# Tuning a nanobody against formamidopyrimidine-DNA glycosylase

Our target is bacterial formamidopyrimidine-DNA glycosylase, a repair enzyme that removes oxidized purines from DNA.

Target: MPELPEVETVRRALAQHLCGQEVTAVQVLNPRLRMAVDARALAGLVGLPLQAVNRRGKYLLLLFSGRILVCHLGMSGRFSLSLPGEELPAHTHVVFAFTSRQRLVYVDPRRFGLLLLVDREELIPFFPLGPEPTDVSAVEQQLLVAKKRSKSPVRNVLLDQKIIAGVGNIYANEALFAAGIRPQTPMGRLTRKQISALSVALRQVIERAIAAGGTTLKDGSFRNALGDPGYFAVDLAVYDREGQPCVRCGKGIRRLVLTGRSAYFCPSCQH

Starting nanobody: DVQLQASGGGSVQAGGSLRLSCVASQNLDNFFALGWYRQVPGSQRERVALIFMDGTVYAGSVEGRFTISRDNAKNSIYLQMNNLKPEDSAVYYCRALSSRSYWGQGTQVTVSS

Computed backbone of the complex, before any changes:
């Protein structure tokens, strides 16, 4: 499942390769996504330049002259760049052709993604999302509020997009490891010092992941799997590492289930 | 081509309850966001409650007292308003957002002291 770092990497790649170009064609091969893709609305993009690519949390916002294509990758959504004549991947839903002859291809095997064209004025202020995870002071304030109001485990608080935007299970678990906090810890039991440490750790983990994605873009291999967390997630400390040695102390990483999702931690390094 | 029919407004004494309803002419899954807004004469419309793909959001002034819900089978969204206060008096509008916003005609809520 793509999280903020993978979405930001996609944002940068799309902006770098496609901004300033006009859409020459849109082909909807399969409209079935979270909401049905409106092929007629998307055809209206033909002749419009891509002016900018913005992001809010896990949402990509492709700006086309007063219209915005709102994109969310869901669980399995990916963008790729292709050239005319290349075979399209299985589960391709939409293809956008540009004046450079590049094609932006949206692939979503599980169909939980979103491609919605919205008039620009309808989005302001639209997203009821928490602060960006890199804003340490805003995140700290949200976590201090959650400490007073929530009985949930801290891992689940980090997943709530109304509390902090763009954080999913991978980077929630990684930040908790970096902060030395167990994922099942009730939010009310965290000290103010732990909340401060977690807020800093979250920024650091997110920024490191974005930087790793940027390195991949420079290598020229980004075309095949934009938005694939496995492609950009190179040095995970705990996530999906049950039974493997902790990178810090060597103890076996443990797994538990919180509200139907796995959480991962080092029993020696996290308290 | 999308019609929203709001109803359920009325007059009530402070501390009372009302339930607003809004019926859409289309399946609610066709919309990215569904919500209730309110407007007092001379002010801009303000968001009261919003169903969004990542959950629900309430204005701070109504949280804990108001509940937004939906019934896909009836193409309807609801606003249950409990412990009403005079400052809740306004015209309430339902909203459905897809490529553009669609608004109901509004329903008056008046809360007397």
């Amino acid at each position: 499942m793509p999280e903020l770092p993978e979405v930001e990497t996609v944002r940068r790649a799309l902006a770098q390769h496609l901004c300033g170009q006009e859409v020459t064609a849109v082909q909807v091969l399969n409209p079935r996504l979270r909401m049905a893709v409106d092929a007629r609305a998307l055809a209206g993009l033909v002749g419009l330049p891509l002016q900018a690519v913005n992001r809010r949390g896990k949402y990509l916002l492709l700006l086309f002259s007063g219209r915005i294509l709102v994109c969310h990758l869901g669980m399995s959504g990916r963008f790729s760049l292709s050239l005319p004549g290349e075979e399209l991947p299985a589960h391709t839903h939409v293809v956008f052709a540009f004046t450079s002859r590049q094609r932006l291809v949206y692939v979503d095997p599980r169909r939980f993604g979103l491609l919605l064209l919205v008039d620009r004025e309808e989005l302001i202020p639209f997203f009821p999302l928490g602060p960006e995870p890199t804003d340490v002071s805003a995140v700290e304030q949200q976590l201090l509020v959650a400490k007073k109001r929530s009985k949930s485990p801290v891992r689940n608080v980090l997943l709530d997009q109304k509390i902090i935007a763009g954080v999913g299970n991978i980077y929630a678990n990684e930040a908790l490891f970096a902060a030395g906090i167990r994922p099942q810890t009730p939010m009310g039991r965290l000290t103010r010092k732990q909340i401060s440490a977690l807020s800093v750790a979250l920024r650091q983990v997110i920024e490191r992941a974005i930087a790793a994605g940027g390195t991949t873009l420079k290598d020229g291999s980004f075309r095949n799997a934009l938005g694939d967390p496995g492609y950009f997630a190179v040095d995970l400390a705990v996530y999906d590492r049950e039974g493997q040695p902790c990178v810090r102390c060597g103890k076996g990483i443990r797994r538990l289930v919180l509200t139907g999702r796995s959480a991962y931690f080092c029993p020696s390094c996290q308290h | 081509d999308v019609q929203l029919q709001a109803s359920g407004g009325g007059s009530v004494q402070a501390g009372g309850s009302l339930r607003l309803s809004c019926v859409a002419s289309q399946n609610l899954d066709n919309f990215f966001a569904l919500g209730w807004y309110r407007q007092v004469p001379g002010s801009q419309r303000e968001r009261v409650a919003l169903i969004f793909m990542d959950g629900t959001v309430y204005a701070g002034s109504v949280e804990g007292r108001f509940t937004i819900s939906r019934d896909n089978a009836k193409n309807s969204i609801y606003l249950q308003m409990n412990n009403l206060k005079p400052e809740d008096s306004a015209v309430y509008y339902c909203r459905a957002l897809s490529s553009r916003s669609y608004w109901g005609q509004g329903t008056q809520v008046t809360v007397s002291s």

The site spans target strands (Tyr59, His72, Leu114, Leu116), helices (Glu122, Arg149) and loops (Met35, Phe126 to Pro128, Lys162). Numbering is sequential along each chain, not an antibody scheme. Every structure and binding outcome here is a computed estimate, not a measurement. Each step modifies the parent, the best design so far.

## Step 1: F52M/S101I

Q: Binder Phe52 in CDR2 contacts target Tyr59, Phe126, Phe127 and Pro128, while CDR3 Ser101 hydrogen-bonds to target Glu122. Would you anticipate weaker binding after F52M/S101I?

A: Yes, weaker binding is predicted, so the parent stays. No reliable pose emerges, and either substitution could be responsible.

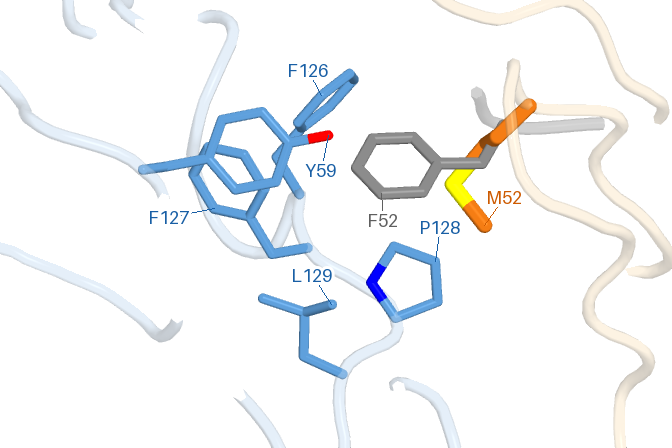
F52M overlaid on the parent's pose, with the old side chain gray, the new orange, and target Tyr59 and Phe126 to Leu129 blue. Throughout, dashed lines are the polar contacts of just the one model drawn; the text goes by what most predictions agree on, which may be fewer bonds.

## Step 2: L97N

Q: CDR3 Leu97 rests against target Phe126. Is L97N a gain-of-affinity substitution?

A: No, predicted affinity falls, and we retain leucine. The pose is uncertain, but a polar amide may suit this partly hydrophobic spot poorly.

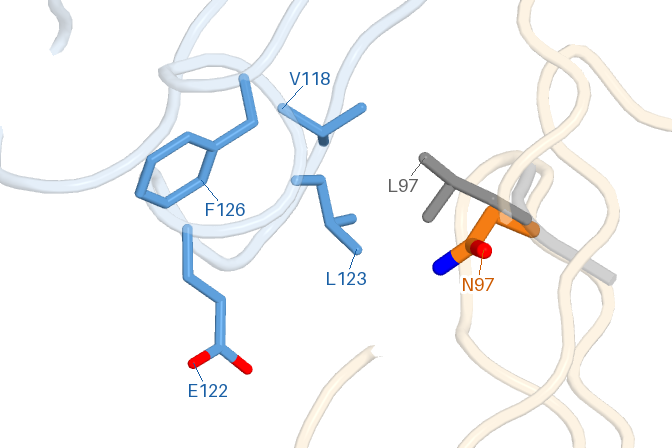
L97N beside target Val118, Glu122, Leu123 and Phe126.

## Step 3: V57Y

Q: CDR2 Val57 touches target Pro128 and Lys162. Would you keep V57Y or drop it?

A: Keep it as the new parent; modelled binding improves. Tyrosine meets the same partners, perhaps covering them more fully, and binder Arg47 gains a hydrogen bond to the backbone of target Phe126.

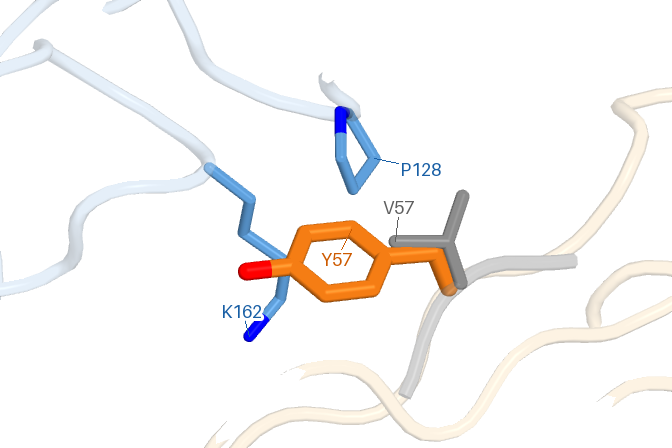
V57Y beside target Pro128 and Lys162.

## Step 4: A33F/Y58A

Q: CDR1 Ala33 touches target Phe126; CDR2 Tyr58 has no lasting contact. Does A33F/Y58A favour or disfavour binding?

A: Neither, by prediction, so the parent stands. Phe33 reaches target Leu123 and Pro128. Target Phe126 trades binder Phe32 and Phe52 for binder Tyr57, and its hydrogen bond with binder Arg47 becomes simple packing. Gains and losses may cancel.

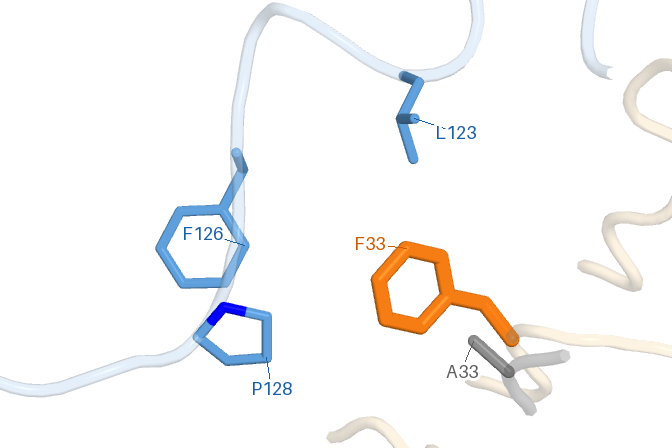
A33F beside target Leu123, Phe126 and Pro128.

## Step 5: D29N

Q: CDR1 Asp29 grazes target Met35. Following D29N, how does the binder compare with the parent?

A: It is expected to bind comparably and is not adopted. Asn29 makes no stable contact, so the charge probably matters little here.

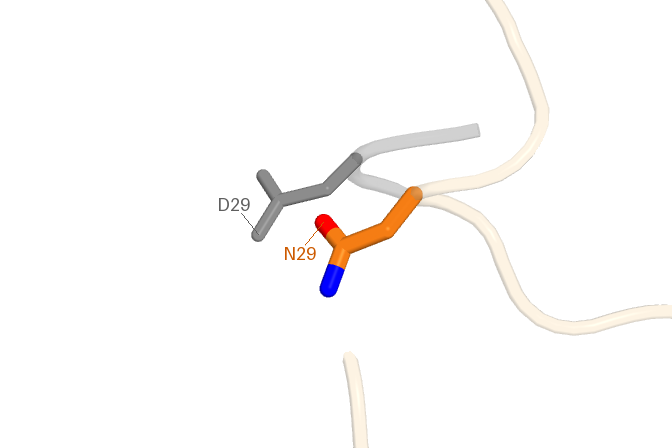
D29N, with no target residue close enough to draw.

## Step 6: F52D/S98R

Q: Binder Phe52 still sits against target Tyr59 and Phe126 to Pro128; CDR3 Ser98 brushes target Leu116 and Val118. Should we anticipate weaker binding from F52D/S98R?

A: No, far better binding is predicted, and this becomes the parent. Asp52 forms a salt bridge with target Lys162, and Arg98 lies against target Met35. Binder Phe32 and Arg47 gain packing with target Phe127 and Pro128, respectively, and binder Asp54 hydrogen-bonds to target Tyr59. Charge pairing and added packing plausibly help, though neither substitution is tested alone.

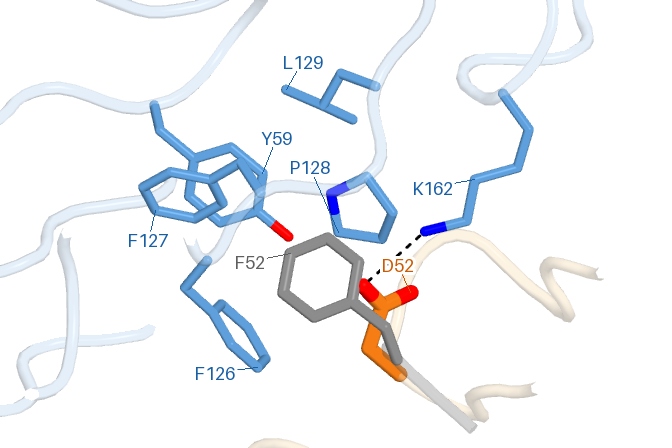
F52D beside target Tyr59, Phe126 to Leu129 and Lys162.

## Step 7: Y57D/S101R

Q: Binder Tyr57 covers target Pro128 and Lys162; binder Ser101 hydrogen-bonds to target Glu122 through backbone and side chain. Does Y57D/S101R gain affinity?

A: No, computed affinity drops sharply, and we discard it. Without a trustworthy pose, we can only suspect lost ring packing or crowding at binder position 101.

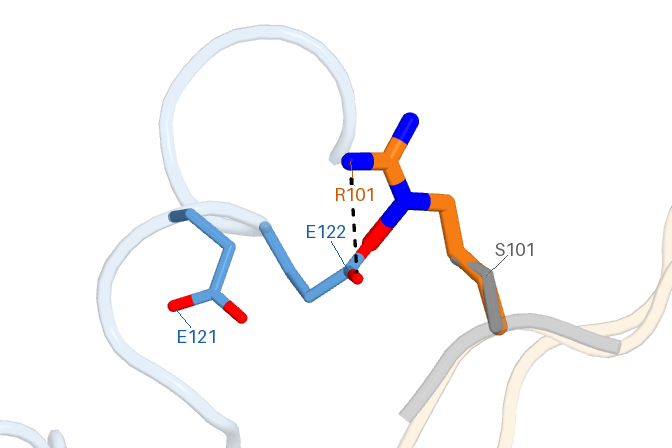
S101R beside target Glu121 and Glu122.

## Step 8: T56S/S101F

Q: CDR2 Thr56 just reaches target Lys162, and binder Ser101 holds target Glu122. Would you keep T56S/S101F?

A: Drop it; predicted binding suffers badly, with no dependable pose. Every Ser101 replacement so far accompanies a loss, suggesting that a small hydroxyl fits best, though each comes with another substitution.

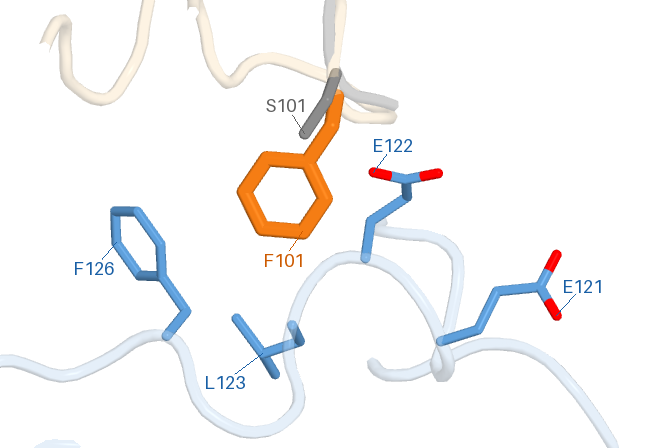
S101F overlaid on the parent's pose, beside target Glu121, Glu122, Leu123 and Phe126.

## Step 9: D29N/Y58A

Q: Binder Asp29 skims target Met35, and binder Tyr58 lacks a steady partner. Does D29N/Y58A favour binding?

A: It does, by prediction, and becomes the parent. Asn29 still only skims target Met35, and Ala58 has no steady partner, so contacts do not explain the gain. Both substitutions appear in neutral steps on an earlier parent, so background or pairing may matter.

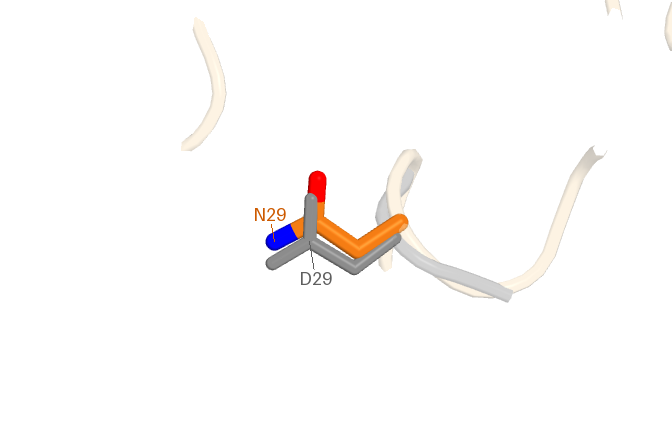
D29N, with no target residue near enough to show.

## Step 10: A33F

Q: Binder Ala33 now has no persistent target contact. How does A33F compare with the parent?

A: Modelled binding is similar, so alanine stays. Phe33 reaches target Pro128, but binder Phe32 loses target Met35, possibly an even trade.

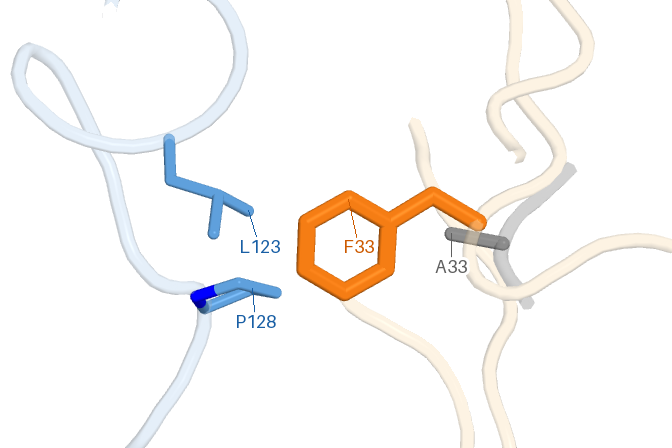
A33F beside target Leu123 and Pro128.

## Step 11: Y57E/L97D

Q: Binder Tyr57 leans on target Pro128, and binder Leu97 now on target Glu122. Would you expect Y57E/L97D to bind less well?

A: Yes, much weaker binding is expected, and the parent stays. The pose is unresolved, but both substitutions remove packing surface, and Asp97 may repel target Glu122.

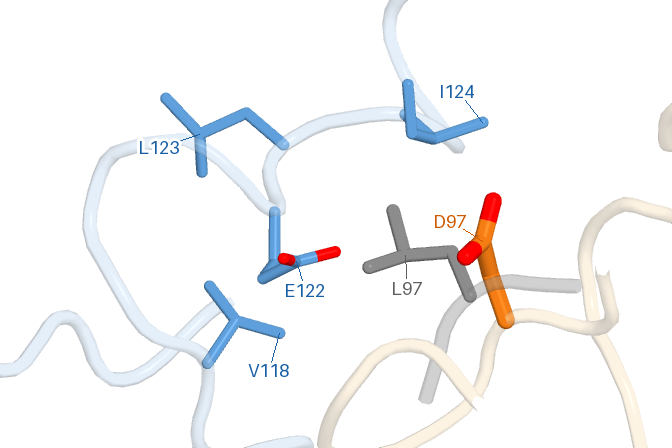
L97D beside target Val118, Glu122, Leu123 and Ile124.

## Step 12: N29V/F32W

Q: Binder Asn29 grazes target Met35; CDR1 Phe32 nestles among target Met35, Tyr59, Leu114, Leu116 and Phe127. Does N29V/F32W raise affinity?

A: No, predicted affinity falls steeply, so we reject it. No clear pose emerges. Tryptophan may overfill this hydrophobic pocket, although Val29 could contribute.

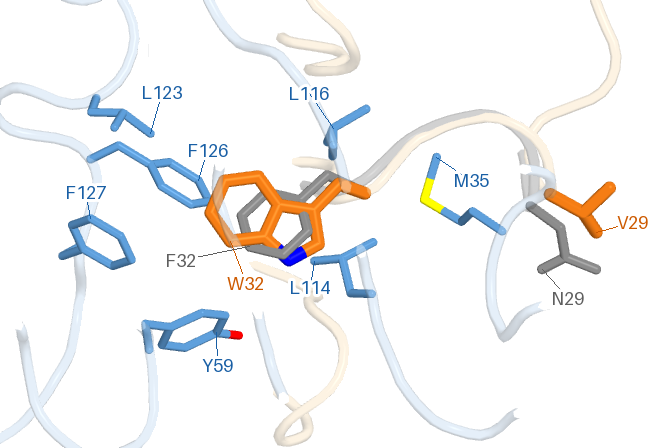
N29V/F32W with target Met35, Tyr59, Leu114, Leu116 and Phe127.

## Step 13: L50P/D54E

Q: CDR2 Leu50 touches target Pro128; binder Asp54 hydrogen-bonds to target Tyr59 and contacts target Gln161. Keep L50P/D54E or drop it?

A: Drop it; computed binding is far worse and the pose uncertain. Proline may distort the binder's strand, or the longer glutamate may misplace the hydrogen bond.

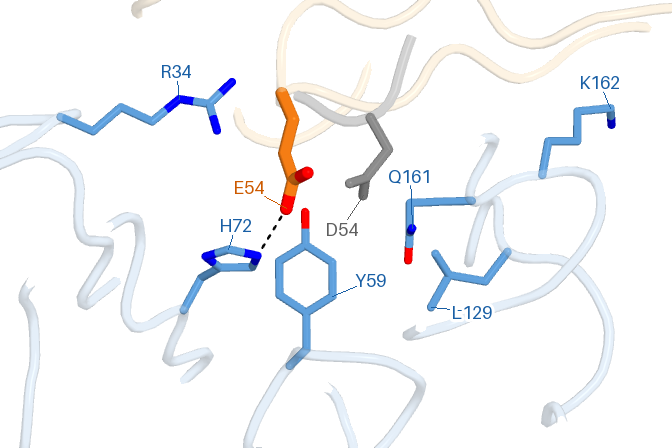
D54E beside target Arg34, Tyr59, His72, Gln161 and Lys162.

## Step 14: G55V

Q: CDR2 Gly55 makes glancing contact with target Lys162. Does G55V favour or disfavour binding?

A: It strongly disfavours predicted binding, so glycine stays. With no reliable pose, we infer that the turn needs glycine's backbone freedom or lacks room for valine.

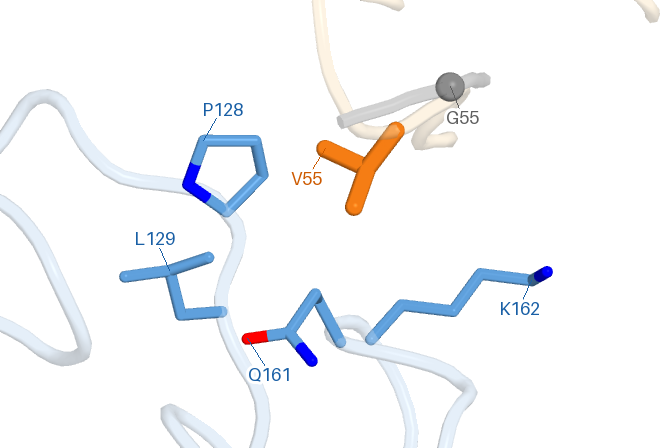
G55V beside target Pro128, Leu129, Gln161 and Lys162.

## Step 15: Y57S

Q: Binder Tyr57 rests on target Pro128. Following Y57S, how does binding compare?

A: It is predicted to be worse, so tyrosine stays. Ser57 touches target Lys162 instead, and binder Phe32 loses target Met35. Binder Tyr37 and Glu63 gain packing with target Phe126 and Arg149, respectively, apparently too little to replace the ring.

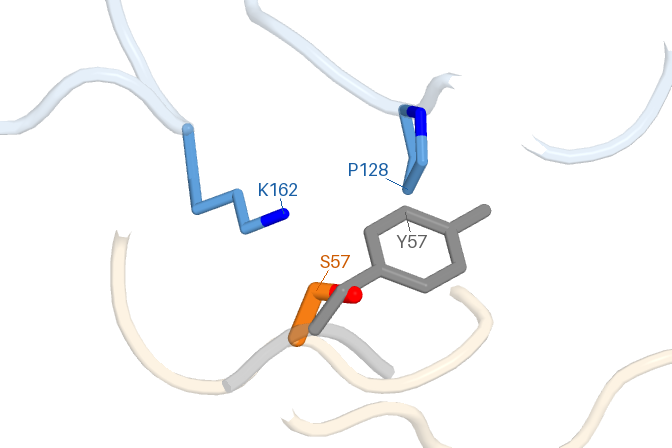
Y57S beside target Pro128 and Lys162.

## What the target wants

The best design comes from step 9. It carries D29N/F52D/V57Y/Y58A/S98R and is predicted to bind far better than the start, with a confidently modelled interface.

Final nanobody: DVQLQASGGGSVQAGGSLRLSCVASQNLNNFFALGWYRQVPGSQRERVALIDMDGTYAAGSVEGRFTISRDNAKNSIYLQMNNLKPEDSAVYYCRALRSRSYWGQGTQVTVSS

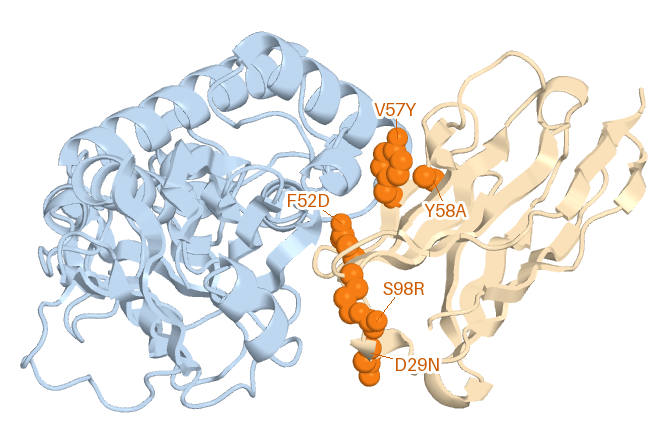
The final complex, with target pale blue, binder pale orange and substituted side chains as orange spheres.

The predictions favour a hydrophobic centre: binder Phe32 in the pocket around target Leu114 and Leu116, binder Met53 against target Arg34, Tyr59 and His72, and binder Arg47, Leu50 and an aromatic Tyr57 around target Pro128.

Around it they favour matched polar groups. Binder Asp52, Glu63 and Arg95 form salt bridges with target Lys162, Arg149 and Glu122, respectively. Binder Asp54 and Ser101 hydrogen-bond to target Tyr59 and Glu122, and binder Ser99 pairs backbones with target Asp119. Binder Leu97 and Arg98 add packing against target Glu122 and Met35.

Single substitutions argue against shrinking binder Tyr57, making Leu97 polar or putting valine at Gly55. Paired ones suggest, less firmly, avoiding extra bulk at binder positions 32, 54 and 101, acids at 57 and 97, and proline at 50.